Biochemist: A tyrosine lies amid the helices of this site, close to a methionine and a phenylalanine. The target is a metal-dependent transcriptional regulator from Clostridiaceae: MHNIVDSSENYLEAIYRIKLNQQCVRSIDVANFLDLSKASVSRAMKKLKDSKLIDINNDAFIELTEEGKKIATSIYEKHMFLRQFFIKIGVDEAVADKDACKVEHVISEESFEKMKKYFNP

The starting design is a 64-residue minibinder: SSIELLFKKMEIYLTEKDIKKLEKKYSKKELEKEYKKFAKKYGEENGFNVFIAAVVEKAGILNQ

A model of the two together, with the target as the first chain:
Amino acid sequence: MHNIVDSSENYLEAIYRIKLNQQCVRSIDVANFLDLSKASVSRAMKKLKDSKLIDINNDAFIELTEEGKKIATSIYEKHMFLRQFFIKIGVDEAVADKDACKVEHVISEESFEKMKKYFNP
Amino acid sequence: SSIELLFKKMEIYLTEKDIKKLEKKYSKKELEKEYKKFAKKYGEENGFNVFIAAVVEKAGILNQ
């Protein structure tokens, strides 16, 4: 496994973001959103279902479980904060977004909460 | 005012440019109304997180 970033969190975040704009989410929607193959996404959805982070109904619609949603919303909050943080210290917007995507999966909750307090006292 | 407090919280997550994009689509009163709906449903902290995510996505702020 060469993954430096937790791909489960990327999928959960994607499902959450798609759900904000659509009532129904299928694996093809996730594949298009992430620009990944349908085969790769199908394997990931099975893993997330087995981990009880998503449910897939009889119509193949994907729903976040309560735990899956908790993870997805937490990651998206970190993304938005970290992006803003990088931009404010002078990082280019595109670089800031890319770096936020990397850091949001690896930063501890303690570090993130303390950064929020320090940066916005 | 409650609108001023909402905008201070938004500035934690969004640039001035991002907020201007939101205001092109939503008045300040509309944003406050949407926030209050989510805050009533989910509590202040969780409600804000759902609110900000929803308006950011609908405005296309993070979609390059």

Structural biologist: That tyrosine is the target's Y76, and the binder's fourth helix lies against it. Every structure and outcome we discuss is computed, with no experimental measurement behind it.

Biochemist: Take D18E+K58R. The binder's D18 forms a salt bridge with target R83 but sits near the like-charged E93, while K58 grazes target L20 and N21. How does this variant compare with the start?

Structural biologist: It is predicted to bind about as well, so the starting design remains the current lead. Both mutations keep their charge, though the variant's placement is too uncertain to show which contacts survive.

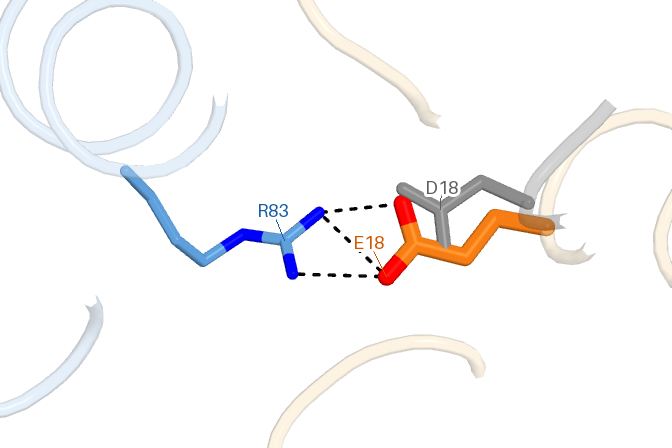
D18E beside target R83, with the old side chain gray, the new one orange and target residues blue. The close-ups each come from a single predicted structure, whose polar contacts are dashed; the description keeps to bonds found in a majority of the models.

Biochemist: Binder E57 rests against target R17, L20 and Y76, with a salt bridge to R17 and a hydrogen bond to Y76. Is E57R+K58L expected to increase affinity?

Structural biologist: No, a decrease is expected. There is no reliable structure, but an arginine facing target R17 would plausibly turn attraction into repulsion.

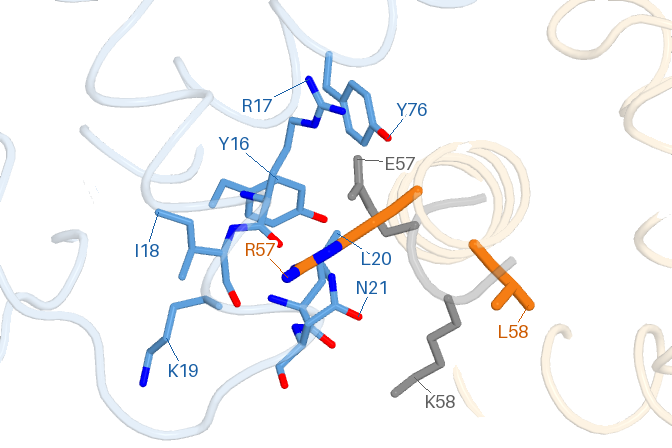
E57R+K58L overlaid on the earlier pose, near target R17, L20 and Y76.

Biochemist: Binder L14 hydrogen-bonds to target Q84 through its backbone. Does L14I+K58E tend to improve binding or spoil it?

Structural biologist: It tends to spoil it in the predictions, which leave the pose unresolved. Isoleucine keeps the same backbone atoms, so the old contacts offer no clear explanation.

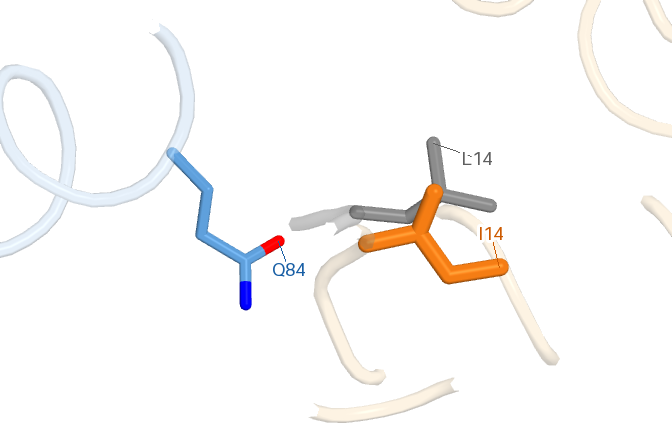
L14I beside target Q84.

Biochemist: Binder Y13 lies against target E77, M80 and F81 and hydrogen-bonds to E77. Would Y13W+E57W be preferred over the current lead?

Structural biologist: No, the lead is predicted to bind better. The variant finds no convincing fit. Two bulky rings may crowd the interface, and tryptophan cannot pair with target R17 as a carboxylate does.

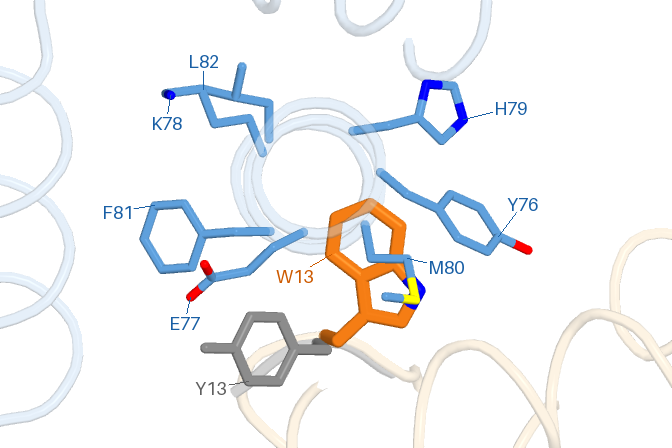
Y13W overlaid on the earlier pose, near target E77, M80 and F81.

Biochemist: Binder N49 only brushes target E77, and A53 nestles against target Y16 and Y76. Does N49K+A53V raise, lower or preserve binding?

Structural biologist: It lowers predicted binding, with no dependable pose. Lysine might be too long here, or valine's purely nonpolar side chain a poor match, but the pair cannot tell us which.

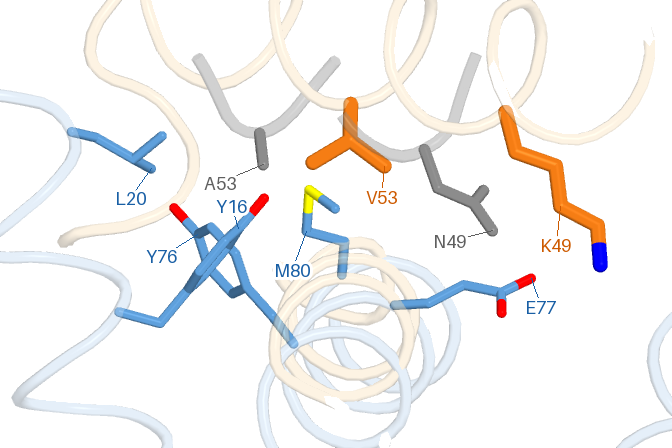
N49K+A53V overlaid on the earlier pose, near target Y16, Y76 and E77.

Biochemist: N49R+K58T replaces two binder residues that scarcely reach the target. Is binding gained or reduced?

Structural biologist: Reduced, by prediction, and the geometry is uncertain. Both variants with a long, positive residue at 49 fare worse despite target E77 nearby, suggesting that opposite charge alone is insufficient.

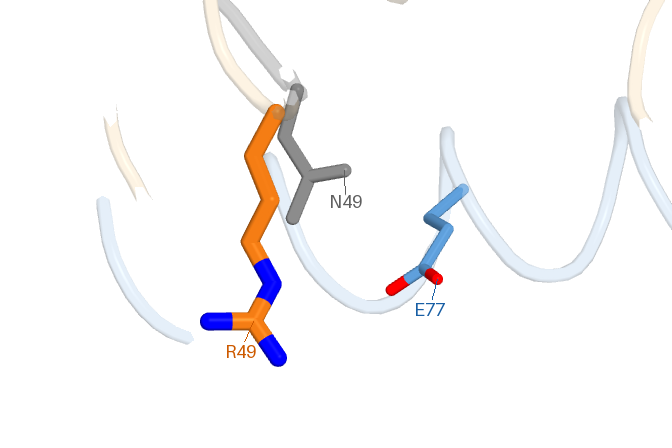
N49R overlaid on the earlier pose, near target E77.

Biochemist: Binder E11 makes a backbone hydrogen bond to target Q84, and N63 hydrogen-bonds to target R17. How does E11S+N63A compare with the current lead?

Structural biologist: It is modelled as binding more weakly. Alanine gives up the polar side chain at 63, which may matter, but without a trustworthy structure that is conjecture.

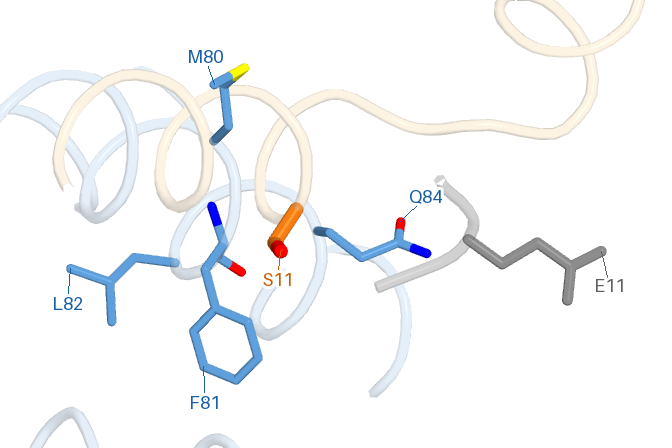
E11S overlaid on the earlier pose, near target F81 and Q84.

Biochemist: Y13F+N49T+A53T changes the binder's ring against target M80 and F81, its light touch on target E77, and its alanine by target Y16 and Y76. Is affinity expected to increase?

Structural biologist: Yes, a large increase is expected, and this becomes the current lead. F13 loses the hydrogen bond to target E77 but keeps the packing and also reaches target K116. T49 now hydrogen-bonds to E77 and rests against it and target T73. T53 hydrogen-bonds to target Y16 while touching Y16, T73 and Y76.

Elsewhere, binder Y42 gains a hydrogen bond to target K69, and binder V56 settles against target Y76 and M80. Binder I12 loses touch with target N120, and binder T15 loses its backbone bond to target Q84. Threonine probably suits this surface because it offers a methyl for packing and a hydroxyl for bonding in little space. Still, the three mutations come together, so none can take the credit alone.

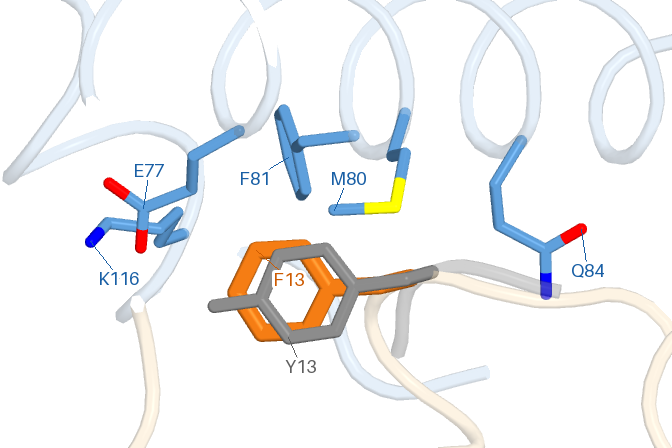
Y13F among target E77, M80, F81 and K116.

Biochemist: Binder I12 leans on target F81, and L14 keeps its backbone bond to target Q84. Does I12Q+L14R help or harm binding?

Structural biologist: It is predicted to harm it greatly, and no clear pose emerges. Polar side chains replacing two hydrophobic ones could weaken the contact with F81 or unsettle the binder's own packing.

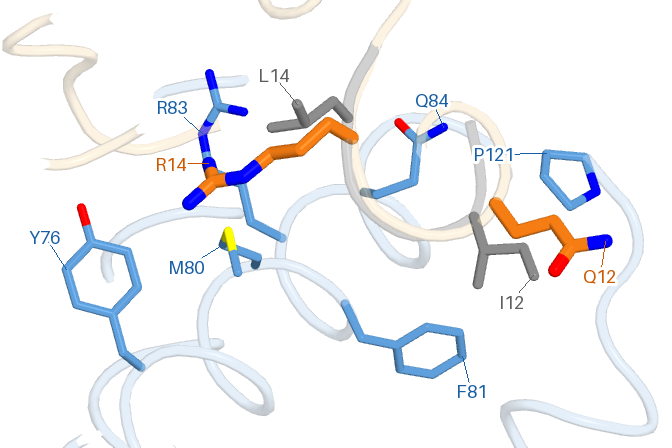
I12Q+L14R overlaid on the earlier pose, near target F81, R83 and Q84.

Biochemist: Binder F13 fits against target E77, M80, F81 and K116. E57 retains its contacts, and now also hydrogen-bonds to target N21 and, through a backbone bond, to Y76. Would F13L+E57Y be preferred?

Structural biologist: No, the current lead is predicted to bind far better. The variant cannot be placed reliably. Leucine lacks the broad face of a ring, and tyrosine removes the charge that pairs with target R17, so either could contribute.

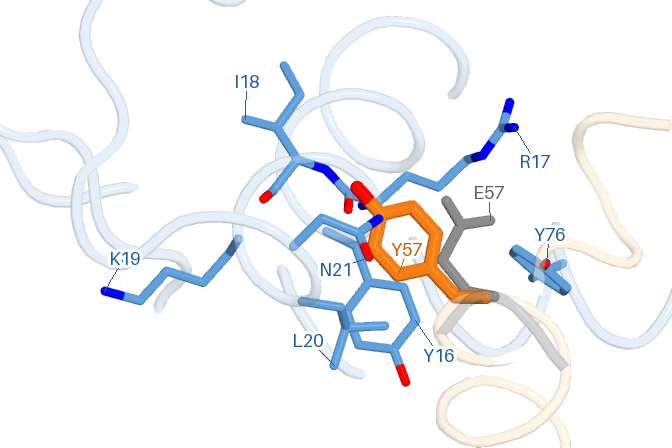
E57Y overlaid on the earlier pose, near target R17, L20, N21 and Y76.

Biochemist: Binder E16 has no steady contact with the target, and Q64 just skims target D97. Does E16K+Q64M raise, lower or preserve binding?

Structural biologist: It raises predicted binding, and this variant is now the current lead. M64 lies against target Y76 and H79, where a flexible, nonpolar chain can mould itself to the rings. That is a plausible source of the gain. K16 still makes no lasting contact, but I cannot exclude an effect on overall charge or helix stability.

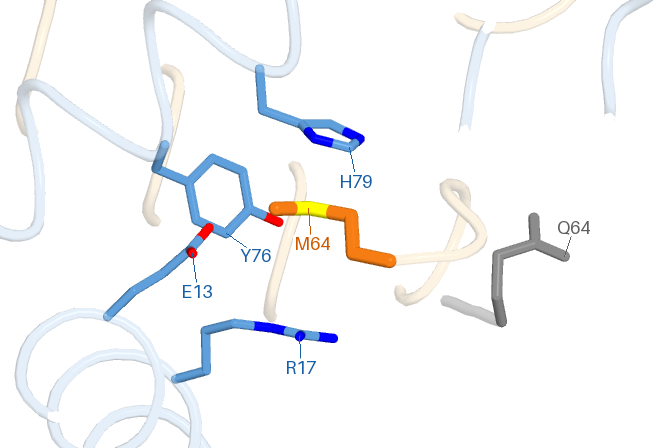
Q64M near target Y76 and H79, with the old binder overlaid on the new pose.

Biochemist: Binder T15 touches target I87, and E57 still pairs with target R17. Is binding gained or reduced with T15V+E57R?

Structural biologist: Sharply reduced, in the prediction. The pose is unresolved, but every variant that replaces E57 fares worse. That suggests the glutamate matters, although it never changes alone.

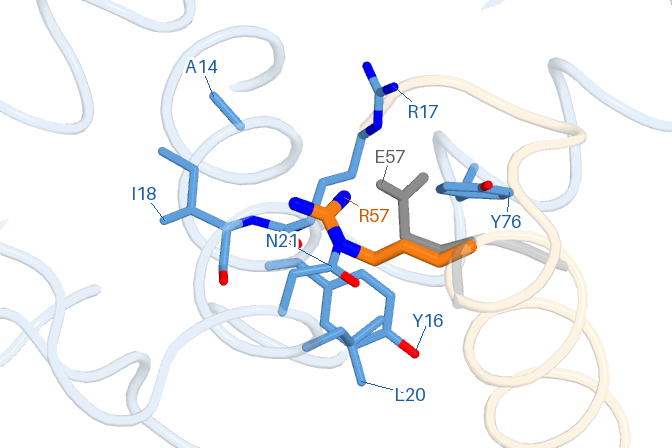
E57R overlaid on the earlier pose, near target R17, N21 and Y76.

Biochemist: In the current lead, K58 rests on target L20, L62 on target M80 and R83, and M64 on target Y76 and H79. How does K58W+L62D+M64N compare?

Structural biologist: It is expected to bind far more weakly, with no credible docking arrangement. Short polar residues at 62 and 64 would probably give up nonpolar packing, even with target R83 available to attract an aspartate. The tryptophan's part is unclear.

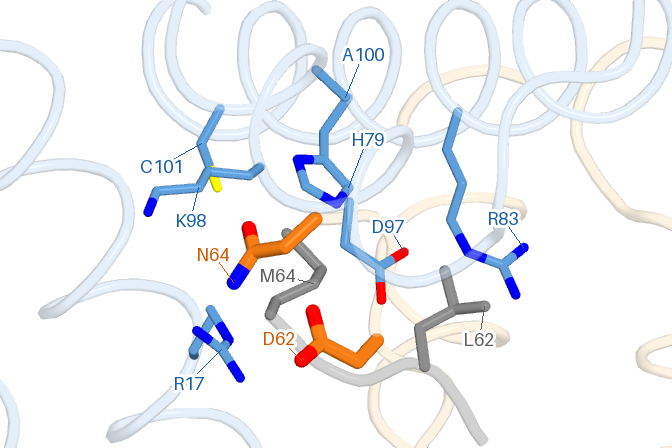
L62D+M64N overlaid on the earlier pose, near target H79, R83 and D97.

Biochemist: I12Y+L62Y replaces the binder residues touching target F81 and target M80 and R83. Is affinity expected to increase?

Structural biologist: No, a large decrease is expected. Binder Y12 meets target F119 and P121 in place of F81. Y62 keeps target M80 and R83 and spreads onto Y76 and H79, while binder M64 loses both of those rings. The tyrosine at 62 seems to displace the methionine, so a residue can gain contacts at its neighbour's expense.

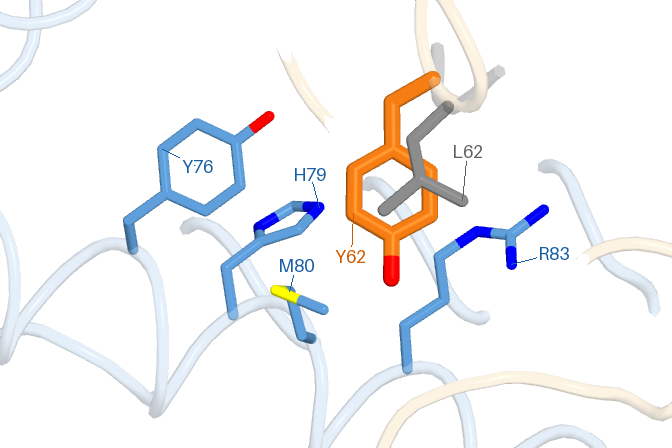
L62Y among target Y76, H79, M80 and R83.

Biochemist: E11D+D18Y+K58L alters the binder residues that bond to target Q84, pair with target R83 and rest on target L20. Does it tend to improve binding or spoil it?

Structural biologist: It spoils predicted binding badly. Tyrosine cannot form the salt bridge with R83, which is one possible cause, but three mutations and an uncertain pose leave the matter open.

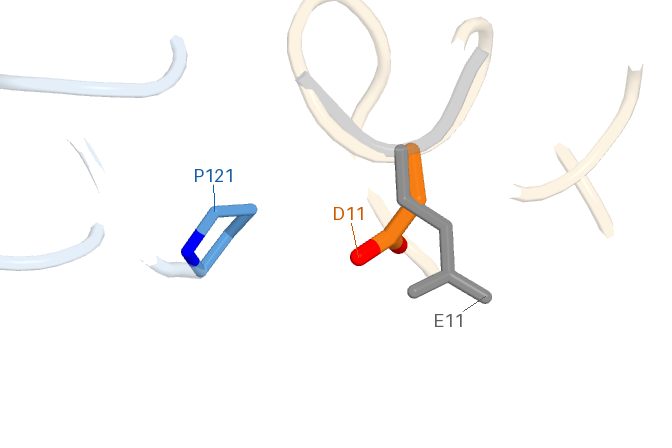
E11D overlaid on the earlier pose, near target P121.

Biochemist: Binder T53 hydrogen-bonds to target Y16 and fits against both Y16 and Y76, while L14 bonds to target Q84 by its backbone. Would L14F+T53F be preferred?

Structural biologist: No, the current lead is predicted to bind much better. The variant has no well-defined pose. Phenylalanine at 53 lacks the hydroxyl and is probably too large for that space, though F14 may also contribute.

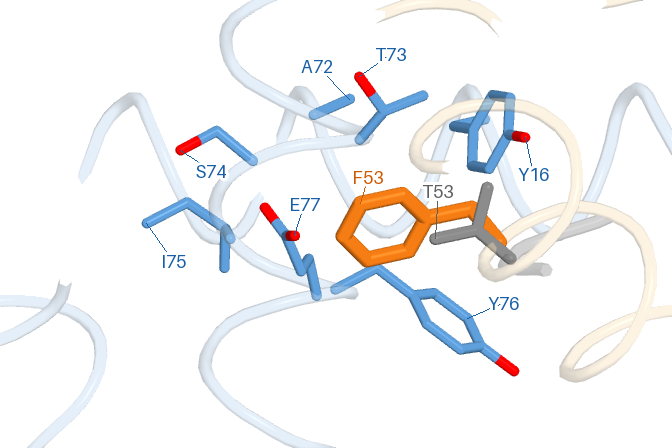
T53F overlaid on the earlier pose, near target Y16, T73 and Y76.

Biochemist: K58Q+L62I changes the binder's contacts with target L20 and with target M80 and R83. Does it raise, lower or preserve binding?

Structural biologist: It lowers predicted binding by a wide margin. Q58 hydrogen-bonds to the backbone of target L20, I62 keeps the same partners as leucine, and binder T49 loses its hydrogen bond to target E77. The interface may shift a little, but these contacts hardly account for so large a drop.

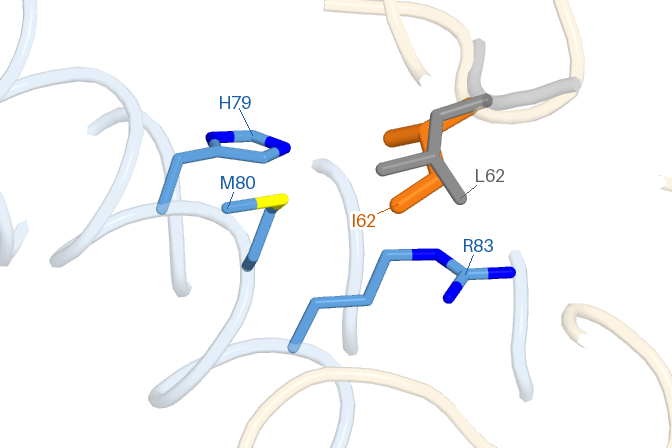
L62I near target H79, M80 and R83.

Biochemist: Which design comes out best overall?

Structural biologist: The one carrying Y13F+E16K+N49T+A53T+Q64M. It is predicted to bind far better than the start, with a confidently modelled interface. Its sequence is: SSIELLFKKMEIFLTKKDIKKLEKKYSKKELEKEYKKFAKKYGEENGFTVFITAVVEKAGILNM

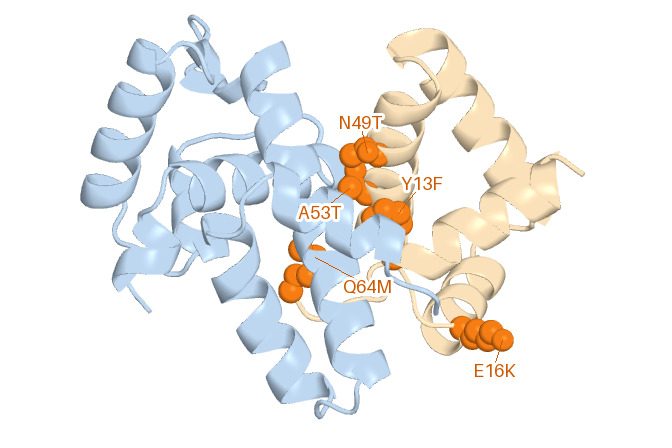
The final complex, with the target pale blue, the binder pale orange and side chains that differ from the start as orange spheres.

Biochemist: What does this target want from a binder?

Structural biologist: The predictions favor nonpolar cover for the target's Y76, H79, M80 and F81, supplied by the binder's I12, F13, I52, V56, L62 and M64. They favor small hydroxyl-bearing residues at binder positions 49 and 53, bonding to target E77 and Y16. They also favor acidic residues at binder positions 57 and 18, facing target R17 and R83. Backbone bonds from binder E11 and L14 to target Q84, and the bond from binder Y42 to target K69, round out the interface.

They disfavor replacing the binder's E57, putting long positive residues at 49, adding large rings at 12, 53 or 62, and making 62 and 64 short and polar. Even conservative swaps of the leucines at 14 and 62 appear in variants predicted to be weaker. Since every variant combines mutations, these preferences are inferences about each position.